Side-chain preferences of a minibinder directed at a CobW domain protein

The surface covered by the binder was a largely helical patch of the cobalamin synthesis CobW domain protein from Marinomonas mediterranea, where leucine, methionine and tyrosine side chains lay among charged and polar neighbours. The starting design was a helical minibinder of 73 residues. All structures, and every judgement of whether an edit strengthened, weakened or preserved binding, came from computation rather than measurement.

Target sequence: MKSEVLKIDAYIPSKPAAFSLSHHAGNIRSYCLVFDELLPEESFAYWLELMSTMRAENILRIKGIIEFKEKPDTPVIIHGVQQVVHPFVPMPEWPSEDTRSRLVVIGENLNGSEITVTFERYVGVRASLL

Starting binder sequence: MILDFFKLLDKFFDKLLPLFKSVFPKKLDKKTFEKIKKGVKKRSPKGFLELIREIRKNPHARKAFEEIKKSLK

The two are predicted to dock like this:
């Protein structure tokens, strides 16, 4: 049903819907990473675990829609800090016309360049912040 | 600063290997223990993720792991 898929897309926006969060939420910031290529699954899991561990007190939520090199055409919903998404629902289509993998990291006193630099180093894929 | 992240990561792995050696030699078969130990020493993604899975299965390891995480802050 497209309405449920649209709710997932609205929860993980293509544009920063957190205009007020990025500018007005005090210590809390939302970093939306967008990727122009498929992600290697093992390296992504490694980076996710490292960030969740090293910044455990700072990360409030991680959410994403990710397509892995190992599983093309099967977007994965990422929800939580240390979760690979389950139940994992194979989608017949992306929730919007934008089929780029996206990851939102919400946290307190997070450094955006730390997120993007470590991601590129460990996952090997350039991340663009919105 | 990004350099602070990598320094913290060094401290984390310095503490993680002794935890693994102290908790798991009797809980894992020798082949699995050496494989994970080698992977953690090299900081390989596979070895690290295997260790994390083993830590989550073991209540004493989970406690020690949480203490390591607290010490990084």
């Amino acid at each position: 049903m497209k309405s449920e898929v649209l709710k997932i897309d609205a929860y993980i926006p293509s544009k920063p819907a957190a205009f007020s969060l990025s500018h007005h939420a005090g210590n809390i910031r939302s970093y939306c990473l967008v990727f122009d290529e498929l992600l290697p699954e093992e390296s992504f899991a490694y980076w996710l675990e490292l960030m969740s561990t090293m910044r455990a007190e700072n990360i409030l939520r991680i959410k994403g829609i990710i397509e892995f090199k190992e599983k093309p055409d099967t977007p994965v919903i990422i929800h939580g800090v240390q979760q690979v998404v389950h139940p994992f629902v194979p989608m017949p289509e992306w929730p919007s016309e934008d089929t780029r993998s996206r990851l939102v990291v919400i946290g307190e006193n997070l450094n955006g360049s730390e997120i993007t630099v470590t991601f590129e180093r460990y996952v090997g894929v350039r991340a663009s912040l919105l | 600063m990004i350099l602070d992240f990598f320094k913290l990561l060094d401290k984390f792995f310095d503490k993680l290997l002794p935890l693994f050696k102290s908790v798991f030699p009797k809980k894992l078969d020798k082949k699995t223990f050496e494989k994970i130990k080698k992977g953690v020493k090299k900081r390989s993604p596979k070895g690290f993720l295997e260790l994390i899975r083993e830590i989550r299965k073991n209540p004493h390891a989970r406690k020690a792991f949480e203490e390591i995480k607290k010490s990084l802050k």

Each candidate was built from, and compared with, the best design so far, called the incumbent. Residues belong to the binder unless marked as the target's.

1. Ile52→Met altered a helix 3 residue that rested against target Glu49. For this binder, the edit was predicted to help binding, and the candidate became the incumbent. Met52 kept the same partner, while Lys69 gained a hydrogen bond to target Gln83. The flexible, unbranched methionine may have fitted better along the glutamate's aliphatic stem.

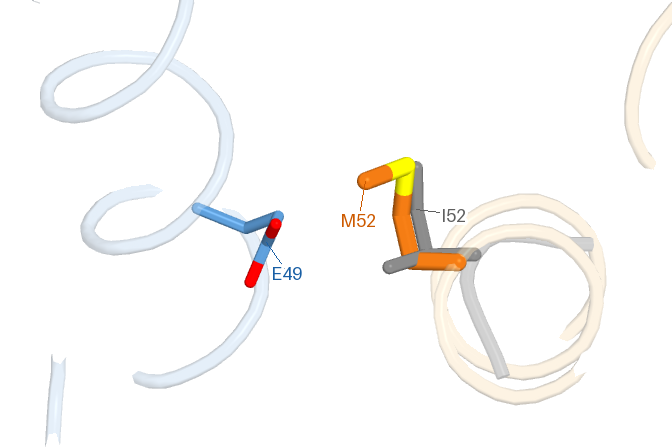
Ile52→Met beside target Glu49, with the old side chain in gray, the new in orange and target residues in blue. Dashes in these pictures mark polar contacts in a single prediction; the text goes by what most predictions agree on, which may be fewer bonds.

2. Pro45→Ile + Lys46→His + Met52→Asn changed helix 3, where Pro45 met target Glu42 and Tyr46, Lys46 grazed target Glu42, and Met52 met target Glu49. The computed call was that binding was sharply down. No reliable pose emerged, so contacts could not apportion the blame.

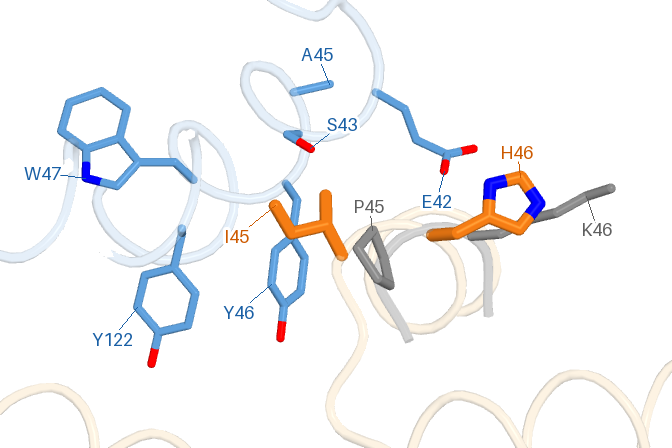
Pro45→Ile + Lys46→His overlaid on the incumbent's pose, near target Glu42, Ala45 and Tyr46.

3. Phe12→Tyr + Leu72→His replaced residues that both lay against target Met54, with Phe12 also reaching target Thr53. In the modelled complex, the pair was strongly affinity-reducing. The binder shifted, Tyr12 retained only target Met54, and His72 found no stable partner. Added polarity probably suited this greasy patch poorly, although neither edit was isolated.

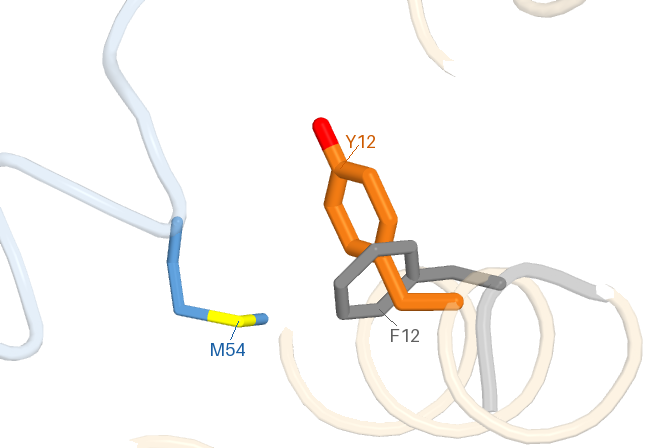
Phe12→Tyr near target Met54, with the two binders superposed.

4. Phe13→Leu + Phe48→Leu exchanged aromatic rings that met target Leu50, the latter also touching target Tyr46 and Glu49. With both in place, predicted binding fell steeply. In a displaced pose, Leu13 lacked a lasting contact and Leu48 lay against target Tyr122. The smaller leucines perhaps could not fill the space the rings had occupied.

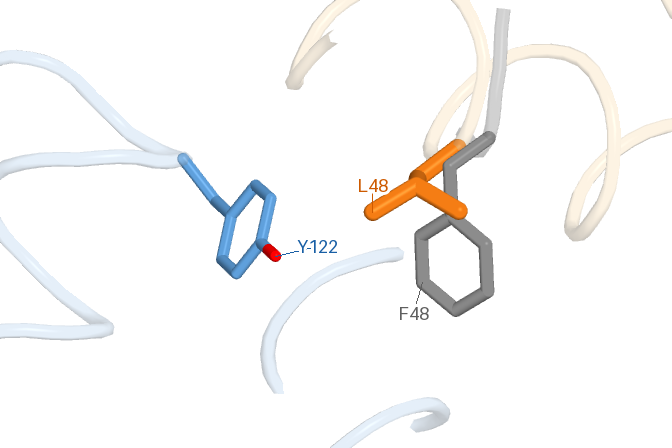
Phe48→Leu near target Tyr122, with the two binders superposed.

5. Arg43→Ala + Lys73→Asn affected loop residues: Arg43 made a backbone hydrogen bond to target Tyr46, and Lys73 brushed target Glu57. Compared with the incumbent, the pair produced looser predicted binding. Ala43 met target Tyr122, Asn73 remained marginal, and helix 1 contacts were rearranged, with Phe6 losing target Tyr122 and Leu9 losing target Leu50. That rearrangement may have accounted for the decline.

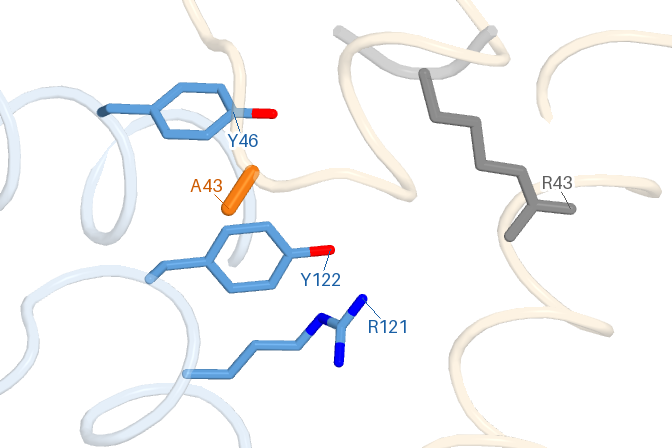
Arg43→Ala near target Tyr46, Arg121 and Tyr122, with the two binders superposed.

6. Lys73→Thr changed the terminal residue, which only skimmed target Glu57. For this binder, the edit was predicted to be essentially binding-neutral. Thr73 settled against the same glutamate, suggesting that a positive charge here contributed little.

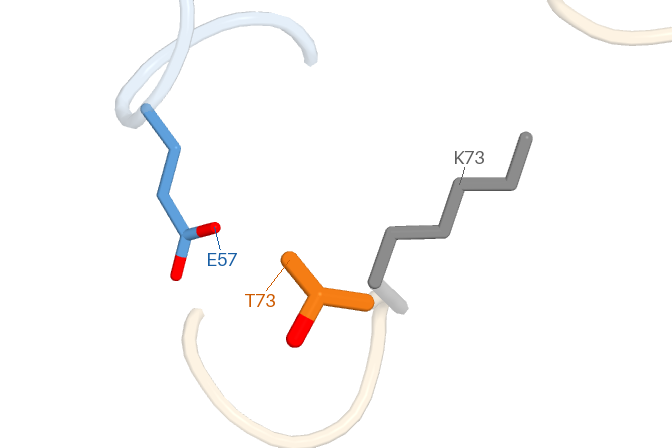
Lys73→Thr beside target Glu57.

7. Met52→Asn replaced the side chain lying along target Glu49. The computed verdict was that binding was far down, and the binder could not be placed with confidence. A short, polar amide probably could not supply the nonpolar packing of isoleucine or methionine. This edit alone could have explained the outcome of candidate 2.

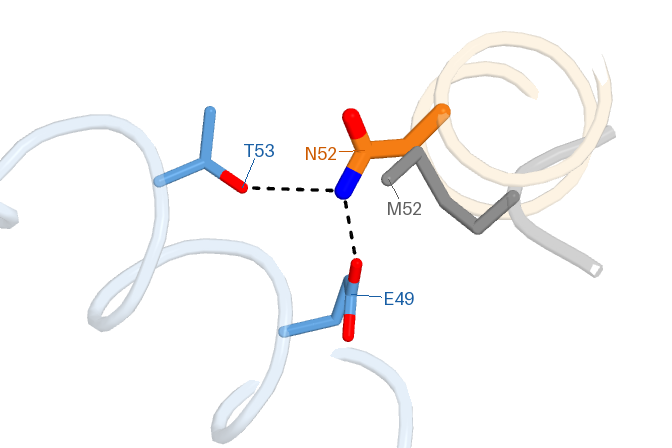
Met52→Asn near target Glu49 and Thr53.

8. Phe5→Ala + Leu49→Phe + Phe65→Gly spanned three helices. Phe5 sat among target Met51, Met54, Glu114 and Thr118, Leu49 met target Ala45 and Tyr46, and Phe65 grazed target Thr53. The combination was predicted to be severely affinity-reducing, and it yielded no dependable pose. Lost aromatic packing, crowding at position 49 and a helix loosened by glycine were all plausible causes.

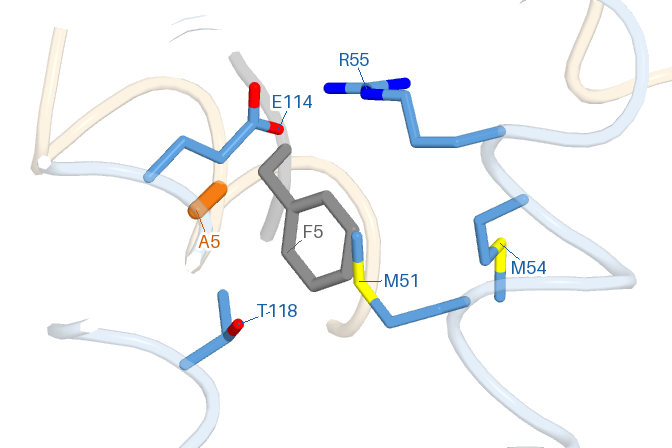
Phe5→Ala among target Met51, Met54, Arg55, Glu114 and Thr118.

9. Glu66→Asp + Lys69→Pro + Lys73→Leu altered the C-terminal region. Glu66 lightly touched target Gln83, Lys69 hydrogen-bonded to that glutamine and leaned on target Thr53, and Lys73 brushed target Glu57. With these in place, modelled binding stayed roughly level. Asp66 remained peripheral, Pro69 kept only target Thr53, Leu73 had no stable partner, and Leu72 left target Met54. The lost interactions seemed dispensable, unless a new contact between Phe5 and target Arg55 compensated.

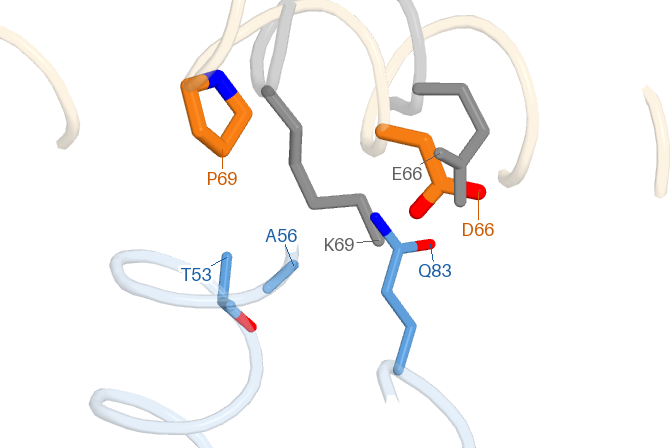
Glu66→Asp + Lys69→Pro near target Thr53, Ala56 and Gln83.

10. Leu72→Phe enlarged a helix 4 residue resting on target Met54. Against the incumbent, still candidate 1, it produced much looser predicted binding. Phe72 made no persistent target contact, and the Arg43 hydrogen bond disappeared. Since candidate 9 had lost the contact at position 72 harmlessly, the ring may instead have disturbed the packing of the binder's own helices.

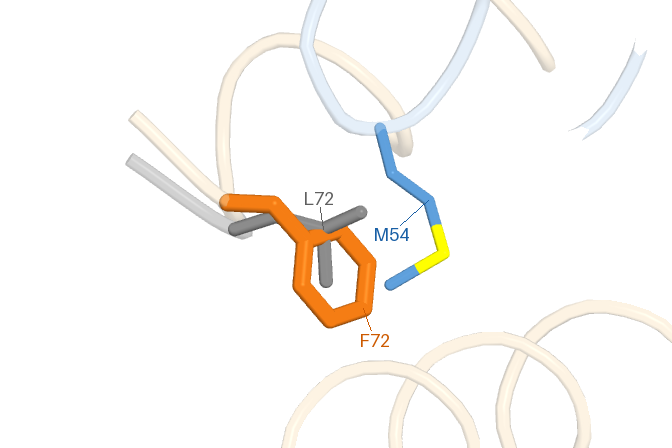
Leu72→Phe near target Met54.

11. Phe5→Leu + Arg43→Phe + Glu66→Leu replaced the ring seated by target Met51, Met54, Glu114 and Thr118, the loop residue bonded to target Tyr46, and a loose neighbour of target Gln83. For this binder, the set was predicted to hinder binding greatly. No trustworthy pose resulted. As in candidate 8, shrinking Phe5 was a reasonable suspect, but it was not tested alone.

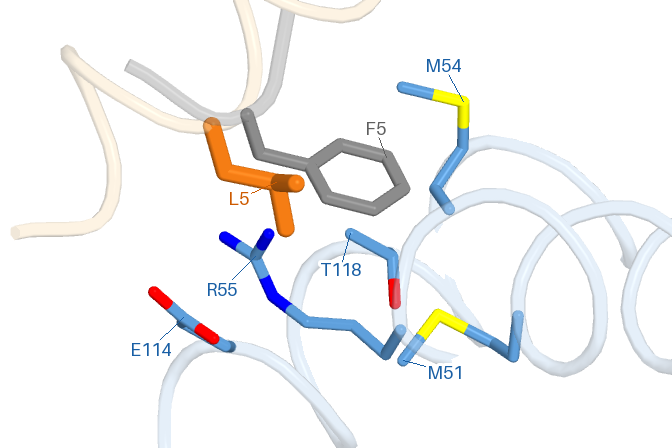
Phe5→Leu among target Met51, Met54, Arg55, Glu114 and Thr118.

12. Leu9→Ile + Lys46→Ser changed a helix 1 residue lying on target Leu50 and Met54 and a helix 3 residue skimming target Glu42. The computed call was that binding was up, and both edits were carried forward. Ile9 kept its partners and added target Tyr122, while Ser46 stayed marginal. Phe5 gained target Arg55, and Phe6 gained target Val117 and Thr118. Better seating of helix 1 may have outweighed the loss of the Arg43 hydrogen bond and of the contact between Phe48 and target Leu50.

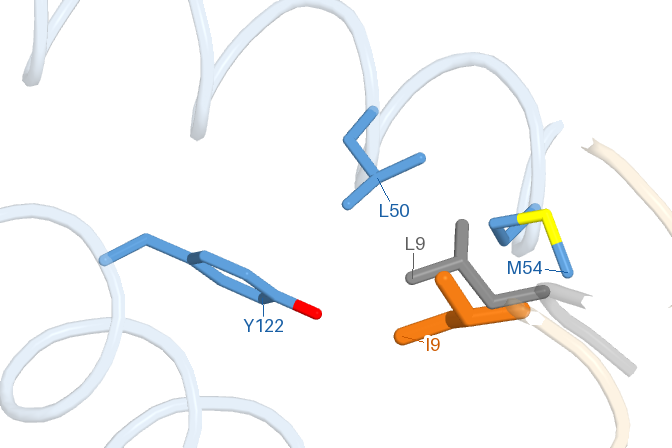
Leu9→Ile beside target Leu50, Met54 and Tyr122.

13. Ile2→Asn + Phe6→Ala altered the start of helix 1, where Ile2 met target Glu114 and Val117 and Phe6 covered target Val117, Thr118, Arg121 and Tyr122. In the modelled complex, this variant was affinity-reducing. Neither new residue held a lasting contact, and Ile9 lost target Leu50. The polar and truncated replacements probably left this target helix poorly covered.

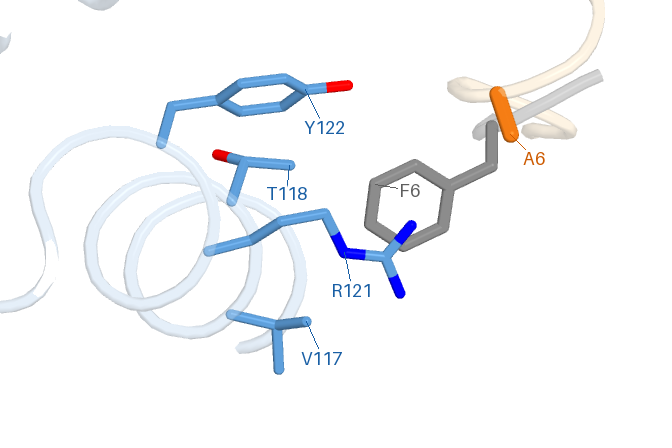
Phe6→Ala near target Val117, Thr118, Arg121 and Tyr122.

14. Glu66→Ser shortened a helix 4 residue that scarcely reached target Gln83. With it in place, predicted binding stayed about level, and candidate 12 remained the incumbent. Ser66 had no consistent partner, while Phe48 regained target Leu50. The glutamate appeared to contribute little at this edge.

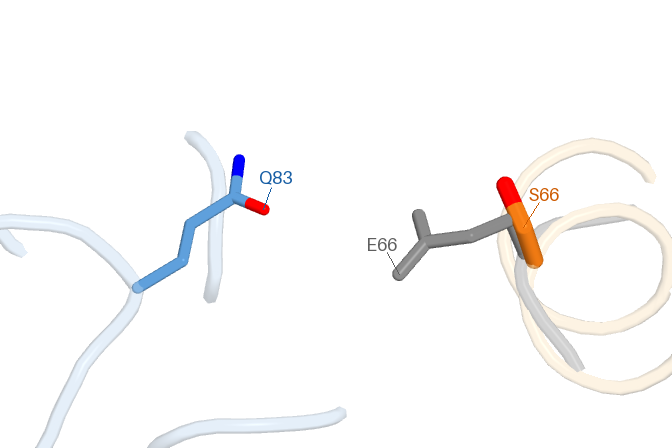
Glu66→Ser near target Gln83.

15. Met1→Ser + Ser44→Thr + Lys73→Asn involved only loop residues. Met1 and Ser44 lacked stable target contacts, whereas Lys73 now formed a salt bridge with target Glu57. Compared with the incumbent, the set produced tighter predicted binding and was adopted. Ser1 and Thr44 remained unengaged, Asn73 merely grazed target Met54 and Glu57, and Ile9 lost target Tyr122. These contacts did not explain the gain.

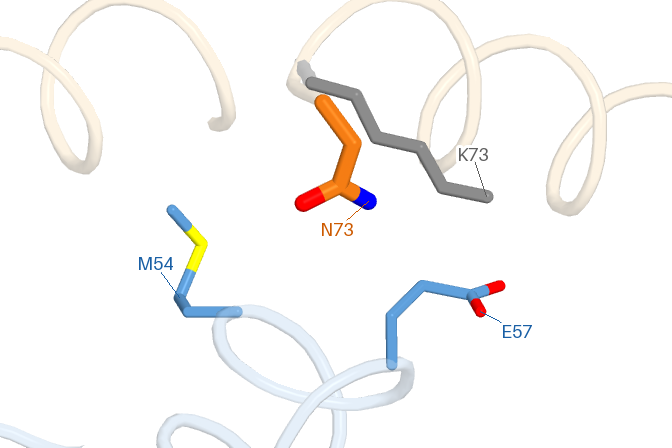
Lys73→Asn near target Met54 and Glu57.

16. Leu8→Met + Phe12→Ala + Glu66→Pro changed helices 1 and 4. Leu8 rested on target Met54, Phe12 covered target Leu50, Thr53 and Met54, and Glu66 brushed target Gln83. For this binder, the edits were predicted to hinder binding severely. No reliable pose was obtained; a cavity left by the ring or a helix distorted by proline could have been responsible.

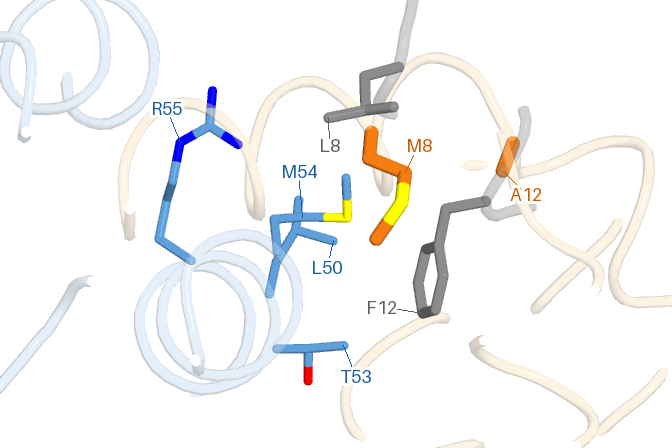
Leu8→Met + Phe12→Ala overlaid on the incumbent's pose, near target Leu50, Thr53, Met54 and Arg55.

The best design overall was candidate 15, which carried Met1→Ser + Leu9→Ile + Ser44→Thr + Lys46→Ser + Ile52→Met + Lys73→Asn. Its interface was modelled with confidence, and its predicted binding was far better than that of the starting design.

Final binder sequence: SILDFFKLIDKFFDKLLPLFKSVFPKKLDKKTFEKIKKGVKKRTPSGFLELMREIRKNPHARKAFEEIKKSLN

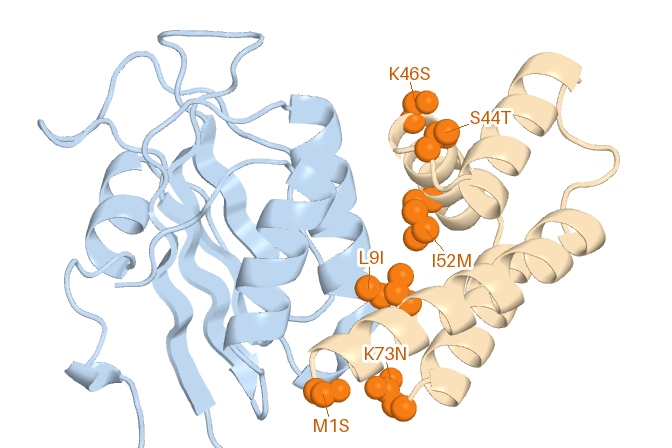
The final complex, with the target in pale blue, the binder in pale orange and side chains differing from the start as orange spheres.

Taken together, the predictions favoured a hydrophobic face on helix 1. Phe5, Leu8, Ile9, Phe12 and Phe13 covered the region around target Leu50 and Met54, while Ile2 and Phe6 covered the helix bearing target Val117. On helix 3, Pro45, Phe48 and Leu49 lay against target Tyr46, and target Glu49 received both packing from Met52 and a salt bridge from Arg56, which was never varied. Single edits gave the clearest preferences: methionine over isoleucine, and especially over asparagine, at position 52, and leucine over phenylalanine at position 72.

The predictions disfavoured shrinking the interface phenylalanines or adding polarity to the hydrophobic face, although most of that evidence came from combined edits. Positions 66, 69 and 73 tolerated the loss of their charges. This target therefore appeared to want well-fitted aromatic and aliphatic side chains at the centre of the site, with considerable freedom at its polar rim.